User: How does a binder cover a helical surface where oily methionines and a phenylalanine sit among threonines and charged side chains? The target is a phasin domain-containing protein from a Vulcanimicrobiota bacterium, and the binder is an 86-residue minibinder.

Target sequence: MSYIDLSNKAFELSLEATTTATNRMMDYMKSTFDVVAKPYAATTPDAIVRENFDRTGSLVQLRDKYLHETAAHVTQVAHTGMDHAKALQETAQRGLAGMSDVFVSNLNYVKEATGNQIDGFTKHVETASKTAK

Starting binder: MKKMSLDEMERRIEALKRKAEEMIERNRRSGHSSPKFEKLIRNIKEALDWLAEAVKELKKNPNPAAIRFAGDILKFLEEFLAILDQ

A model of the two together, with the target as the first chain:
């Protein structure tokens, strides 16, 4: 196998690995968005707290799945050859950093949503009381 | 961080989809077109289509946390395409 043939193969494997990693990041972002964007079914403060506990659990499970699949993909690529491991390692490092930021932001969004739901409930009760006067 | 309106998100999503098509066309004209590169960019376009539908739904049923997150996803996709355009 010539040097040119080896270089072309390494480039193609790097693009394939990047595409796979990108799709995994997209799936993580879409699934996480679905958790954050889901309308609350709960109408009482304690039910809202329980629903947000469940959503936090879902976010942790999604992060753990993303981390596990990323580690498995890096391991798989390392077994297929050294030529493209560097590119995947760089892609994986960027993905892990970016998705850690997404995880923290989503925990904060859930915390904000809990407060907003409780505040909205309080204001709804207050508005109904004023209207009854 | 500055909040982005849903209308601004829609405009930026469409602009990013046009940028993605330009990148695909440039790759095809290059003489060394890469089907794998085109597949990567098309996967990003599919994510933009999904985000456009998410923004459309948020216009009907606003959720401040989800609106902020949609903006974060858009900014991430903009940055990612910019890196790939190098």
């Amino acid at each position: 196998m010539s040097y040119i043939d080896l270089s072309n193969k390494a480039f193609e494997l790097s693009l394939e690995a990047t595409t796979t990693a990108t799709n995994r990041m997209m799936d993580y972002m879409k699934s996480t968005f679905d958790v954050v964007a889901k309308p609350y079914a709960a109408t009482t403060p304690d039910a809202i707290v329980r629903e947000n506990f469940d959503r936090t659990g879902s976010l942790v499970q999604l992060r753990d799945k993303y981390l596990h699949e990323t580690a498995a993909h890096v391991t798989q690529v390392a077994h297929t050859g050294m030529d493209h491991a560097k590119a995947l390692q760089e892609t994986a490092q960027r993905g892990l950093a970016g998705m850690s930021d997404v995880f923290v932001s989503n925990l904060n969004y859930v915390k904000e949503a809990t407060g907003n739901q409780i505040d909205g409930f309080t204001k709804h009760v207050e508005t109904a009381s004023k209207t009854a006067k | 961080m500055k909040k982005m309106s849903l209308d601004e998100m829609e405009r930026r999503i469409e602009a990013l989809k046009r940028k993605a098509e330009e990148m695909i066309e440039r790759n095809r004209r290059s003489g060394h077109s890469s089907p794998k590169f085109e597949k990567l960019i098309r996967n990003i376009k599919e994510a933009l289509d999904w985000l456009a539908e998410a923004v459309k739904e948020l216009k009907k049923n606003p959720n401040p946390a989800a609106i902020r997150f949609a903006g974060d996803i858009l900014k991430f996709l903009e940055e990612f395409l910019a890196i790939l355009d190098q």

Advisor: It has to bury the nonpolar groups without leaving polar ones stranded from both water and partners. This binder approaches the task with its second and third helices. All structures and binding effects here are predictions, not measurements.

User: Suppose the binder carries both phenylalanine 37 to isoleucine and phenylalanine 69 to leucine. Would it become a poorer binder?

Advisor: Yes, a far poorer one is predicted, with no reliable placement on the target. In the parent sequence, Phe37 on helix 2 touches target Leu15, while Phe69 on helix 3 lies among target Thr32, Phe33, Val36, Val102, Asn106 and Tyr109. Smaller, branched side chains may fill these spaces badly, but either mutation could be responsible.

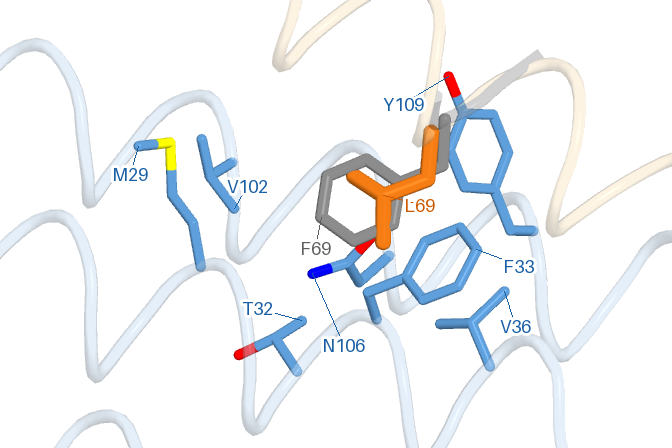
Phenylalanine 69 to leucine, overlaid on the parent pose, with the old side chain gray, the new one orange and target residues including Thr32, Phe33 and Tyr109 blue. Only one of the repeated predictions is pictured each time, with dashes for its possible hydrogen bonds; the description keeps to bonds found in a majority of the models.

User: Does phenylalanine 69 to histidine, together with phenylalanine 80 to tyrosine, help or hurt?

Advisor: It helps, by prediction, and this mutant becomes the parent sequence. His69 still packs on target Thr32 and Phe33, and adds hydrogen bonds to Thr32 and the Phe33 backbone. Tyr80, also on helix 3, keeps the old contact with target Thr22, hydrogen-bonds to it and reaches Met25. Binder Arg68 and Asp72 let go of target Tyr109, while binder Pro64 meets it. Rings bearing polar groups plausibly suit this threonine-studded surface, though the credit cannot be divided.

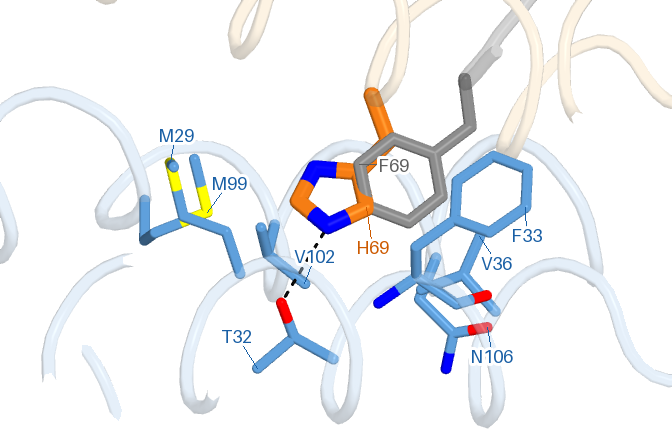
Phenylalanine 69 to histidine, near target Thr32, Phe33, Met99 and Val102.

User: Does the alanine 65 to isoleucine mutant lose affinity for the target?

Advisor: No, predicted affinity is about the same, so the parent sequence stays. Near the start of helix 3, isoleucine rests on target Tyr109 just as alanine does. The extra bulk finds no new partner.

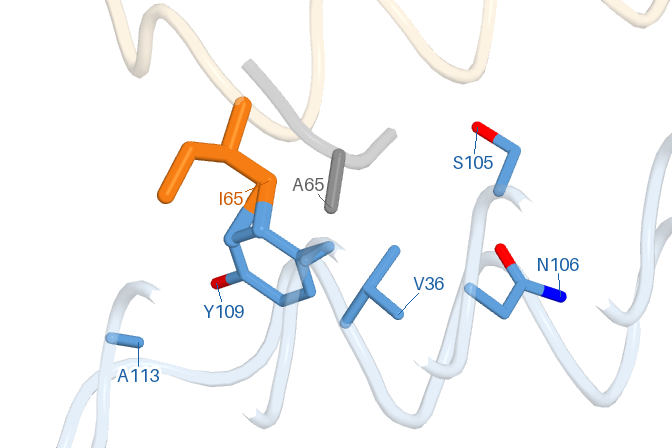
Alanine 65 to isoleucine, near target Val36, Asn106 and Tyr109.

User: What's the effect of tryptophan 50 to leucine on binding?

Advisor: Negative, and strongly so in the prediction, which settles on no dependable complex. Trp50 on helix 2 lies against target Lys30 and Phe33. Its broad ring can cover both a lysine's hydrocarbon stem and an aromatic neighbor, a span that leucine probably cannot match.

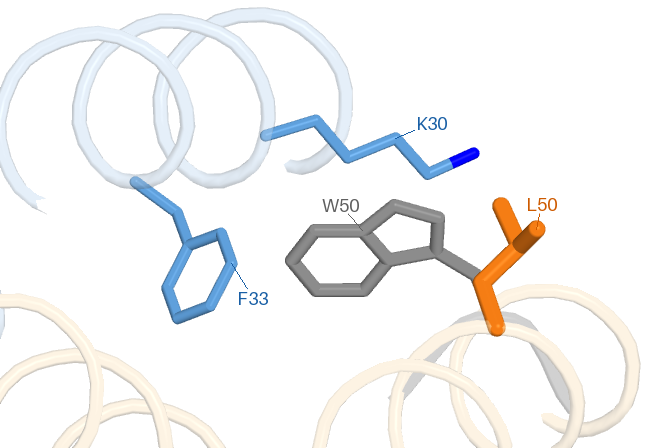
Tryptophan 50 to leucine, overlaid on the parent pose beside target Lys30 and Phe33.

User: Suppose alanine 70 to leucine is present. Would binding be poorer?

Advisor: Yes, it is expected to be poorer. Ala70 on helix 3 only grazes target Phe33. With leucine, the binder sits differently and the new side chain merely brushes target Thr32 and Val36. The shift suggests that the original arrangement has little room here.

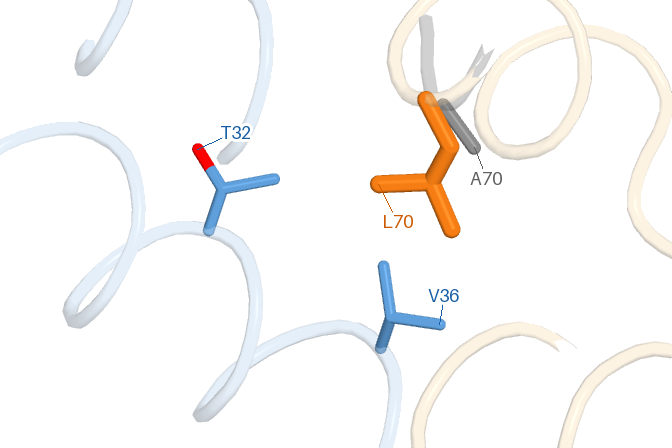
Alanine 70 to leucine near target Thr32 and Val36, with the parent binder overlaid on the new pose.

User: Does combining leucine 58 to phenylalanine with leucine 77 to phenylalanine help or hurt?

Advisor: It hurts badly in the prediction, leaving the binding arrangement uncertain. Leu58 on helix 2 normally meets target Phe33, and Leu77 on helix 3 meets target Met26. Both replacements remain hydrophobic, so the trouble may be the size or stiffness of a ring at one or both positions.

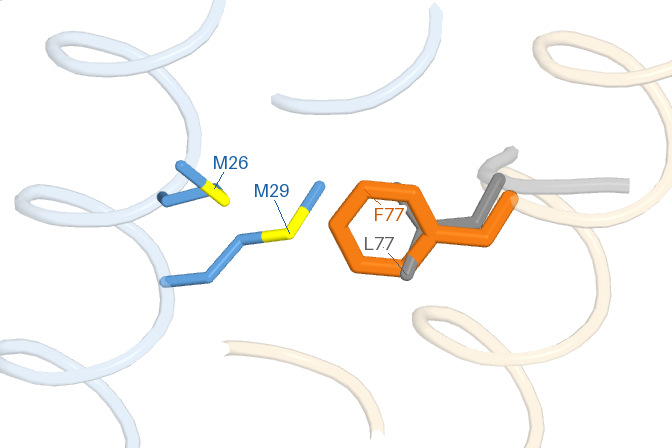
Leucine 77 to phenylalanine, near target Met26 and Met29.

User: Does the alanine 54 to phenylalanine mutant lose affinity?

Advisor: Yes, the predicted loss is large, and no convincing complex emerges. Ala54 sits on helix 2 between binder Trp50 and Leu58, and all three touch target Phe33. A new ring probably claims space that the target's own ring needs.

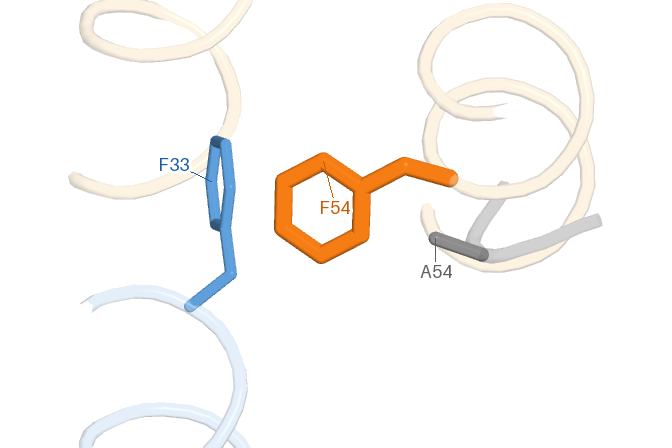
Alanine 54 to phenylalanine, beside target Phe33.

User: What's the effect of alanine 65 to histidine?

Advisor: Neutral, as modelled. Histidine keeps alanine's contact with target Tyr109, while binder Pro64 loses its own. The polar ring gains no hydrogen bond to the target, and the parent sequence is unchanged.

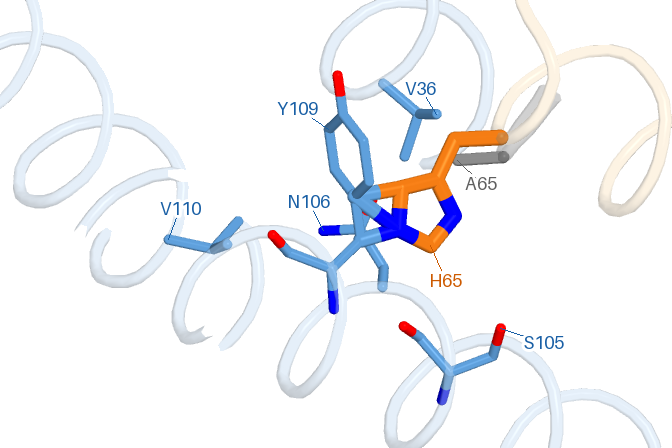
Alanine 65 to histidine, near target Ser105, Asn106 and Tyr109.

User: Suppose we have phenylalanine 37 to arginine. Would that make a poorer binder?

Advisor: Yes, a poorer one is predicted. Arginine leaves target Leu15 and leans on Phe11 instead. Neighboring binder Lys36 stops packing on target Glu12 and Leu15, and binder Pro64 loses target Tyr109. A charged side chain seems a poor cover for Leu15. The earlier mutant containing Ile37 also fares badly, though it carries a second mutation.

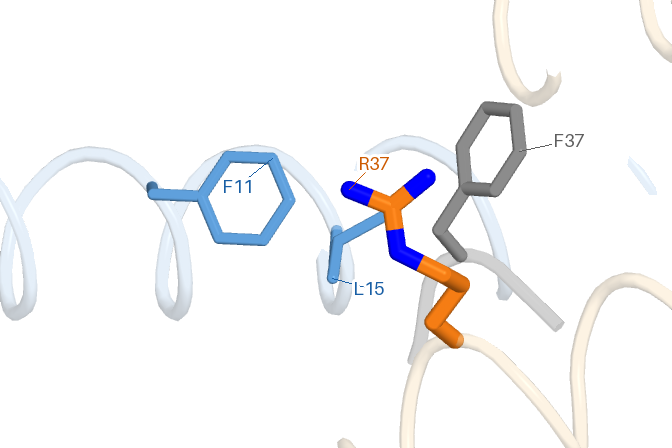
Phenylalanine 37 to arginine, near target Phe11 and Leu15.

User: Does proline 64 to arginine help or hurt?

Advisor: Neither, according to the prediction. Proline, at the start of helix 3, touches target Tyr109, whereas arginine finds no lasting partner. Binder Ala65 also loses Tyr109, which suggests that these peripheral contacts contribute little.

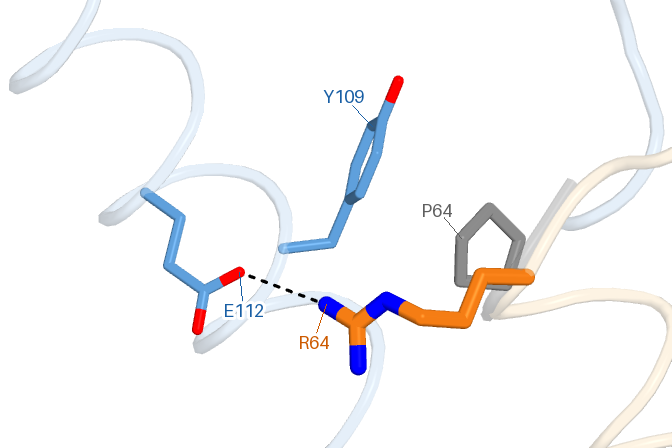
Proline 64 to arginine, near target Tyr109 and Glu112.

User: Does the mutant with alanine 66 to methionine and alanine 70 to valine lose affinity?

Advisor: Yes, a severe loss is predicted, with no trustworthy docking. Ala66 fits against target Phe33 and Ala37, and Ala70, a helical turn away, skims Phe33. Enlarging them may hold helix 3 off the target. That agrees with the Leu70 result, but does not isolate either mutation.

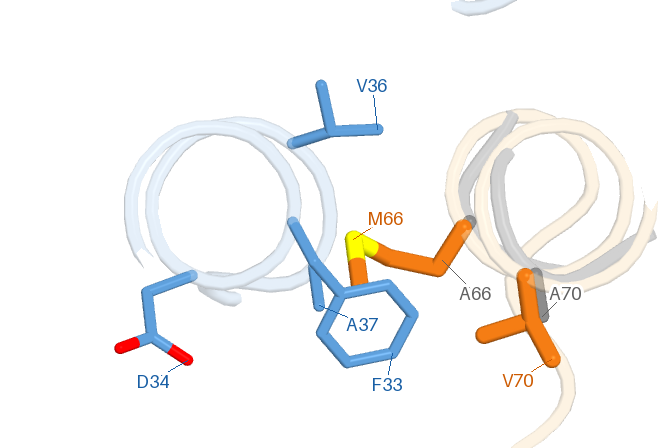
Alanine 66 to methionine and alanine 70 to valine, overlaid on the parent pose near target Phe33, Val36 and Ala37.

User: What does lysine 36 to asparagine do to binding?

Advisor: Its predicted effect is neutral. Lysine on helix 2 packs on target Glu12 and Leu15 and forms a salt bridge with Glu16. Asparagine retains only Leu15, and binder Ala65 loses target Tyr109. The salt bridge may be worth little because water competes well for charges at the edge of an interface.

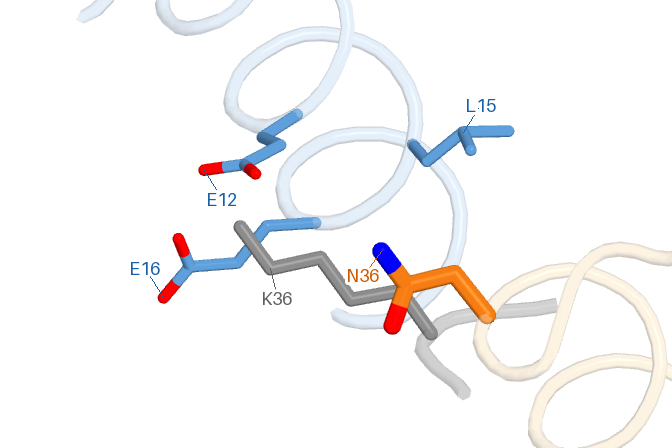
Lysine 36 to asparagine, near target Glu12, Leu15 and Glu16.

User: Suppose alanine 54 to aspartate is present. Would the binder be poorer?

Advisor: Yes, the prediction is poorer. Aspartate still touches target Phe33 and gains a salt bridge with Lys30, but binder Trp50 loses Phe33, and binder Pro64 and Ala65 lose target Tyr109. The new ion pair apparently fails to pay for disturbed packing. Together with Phe54, this suggests that the position needs something small and nonpolar.

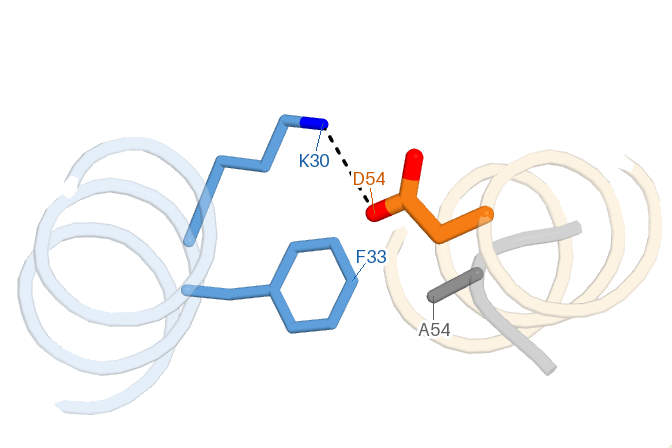
Alanine 54 to aspartate, near target Lys30 and Phe33.

User: Does alanine 65 to methionine help or hurt?

Advisor: Neither, as computed. Methionine extends beyond target Tyr109 to Val36 and Asn106, while binder Pro64 loses Tyr109. As with isoleucine and histidine, the position accepts a larger side chain without rewarding it, so the parent sequence keeps alanine.

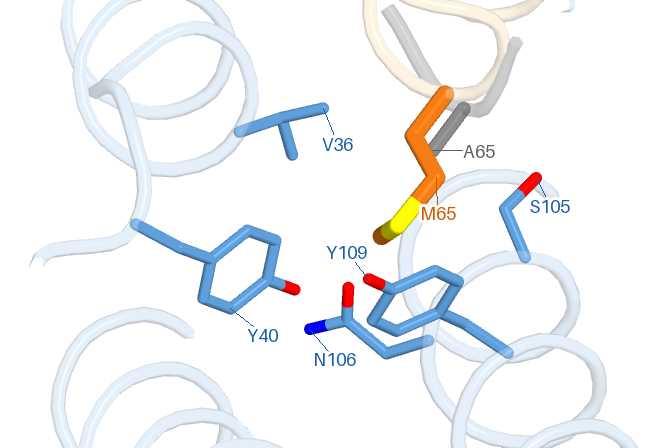
Alanine 65 to methionine, near target Val36, Asn106 and Tyr109.

User: Does the leucine 77 to methionine mutant lose affinity?

Advisor: No, it gains predicted affinity and becomes the parent sequence. Methionine touches target Met26 just as leucine does, and binder Ile44 now packs on target Thr22. A flexible, unbranched chain may let the helices settle more comfortably than leucine or the phenylalanine in the earlier double mutant, though the contacts alone don't establish why.

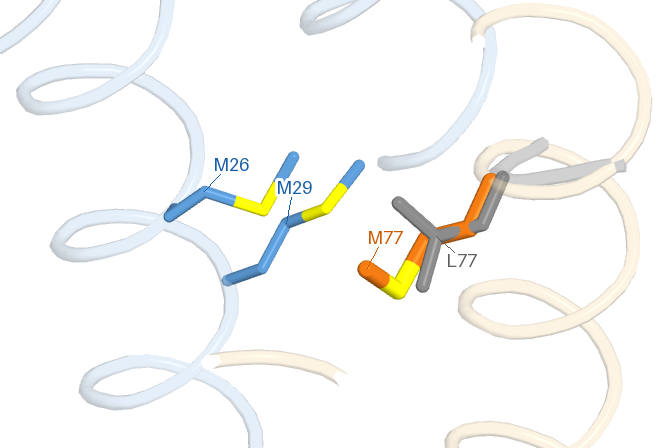
Leucine 77 to methionine, near target Met26 and Met29.

User: What's the effect, of leucine 58 to glutamate with alanine 66 to serine?

Advisor: Negative, by prediction. Where leucine packs on target Phe33, glutamate makes only glancing contact with Phe33 and Ala37. Serine preserves alanine's contacts with both and hydrogen-bonds to the backbone of target Val36. A salt bridge between binder Glu79 and target Arg94 disappears. Losing oily cover over Phe33 is a plausible cost, but the two mutations cannot be judged separately.

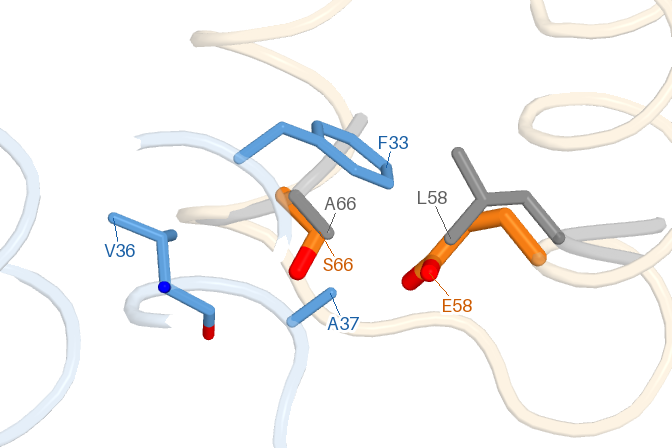
Leucine 58 to glutamate and alanine 66 to serine, near target Phe33, Val36 and Ala37.

User: Suppose the binder has alanine 47 to phenylalanine. Would it bind more poorly?

Advisor: No, it is predicted to bind better, and the mutation is kept. Alanine on helix 2 reaches only target Met26, while phenylalanine spans Met26, Met29 and Lys30, probably filling vacant space against their long side chains. Binder Lys36 gains a salt bridge with target Glu12. In exchange, binder Ser34 loses its hydrogen bond to Glu12, binder Met77 leaves target Met26, and binder Glu79 parts from target Arg94.

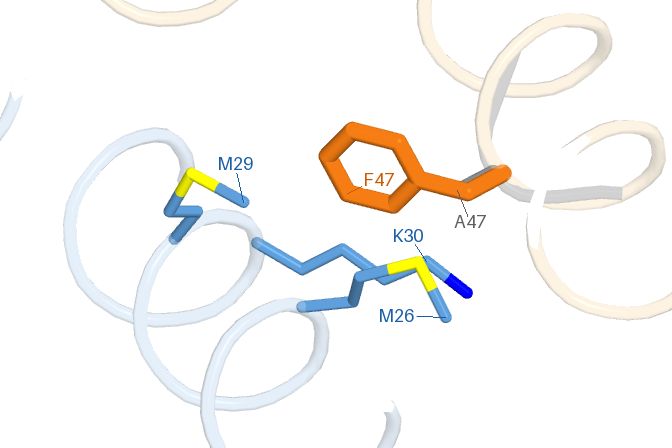
Alanine 47 to phenylalanine near target Met26, Met29 and Lys30, with the parent binder overlaid on the new pose.

User: Which design comes out best overall?

Advisor: The one combining alanine 47 to phenylalanine, phenylalanine 69 to histidine, leucine 77 to methionine and phenylalanine 80 to tyrosine. Its predicted binding is far better than the starting binder's, and its interface is modelled with confidence.

Final binder: MKKMSLDEMERRIEALKRKAEEMIERNRRSGHSSPKFEKLIRNIKEFLDWLAEAVKELKKNPNPAAIRHAGDILKFMEEYLAILDQ

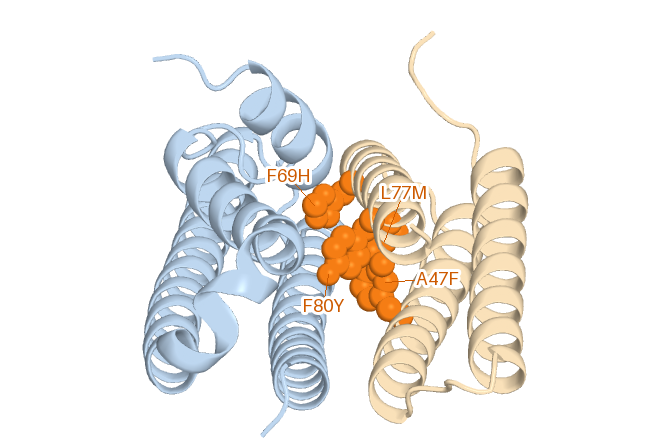
The whole final complex, with the target pale blue, the binder pale orange and side chains that differ from the start shown as orange spheres.

User: What does this target want from a binder?

Advisor: The predictions favor close nonpolar packing along the target helix from Leu15 to Ala37. Around target Phe33, they favor broad Trp50, small Ala54 and Ala66, and hydrophobic Leu58, with Ala70 leaving clearance. The evidence for binder positions 58 and 66 comes only from double mutants.

Over target Met26 and Met29, they favor an aromatic ring at binder position 47, with flexible Met77 nearby even though it ends without a steady target contact. Binder Phe37 covers target Leu15. Binder His69 and Tyr80, favored as a pair, combine packing with hydrogen bonds to target Thr32 and Thr22.

Binder positions 36, 64 and 65 tolerate the mutations tried without predicted gain. The changes to avoid are shrinking Trp50, crowding positions 54 and 70, and placing charge at 37 or 54, even when it brings a new salt bridge.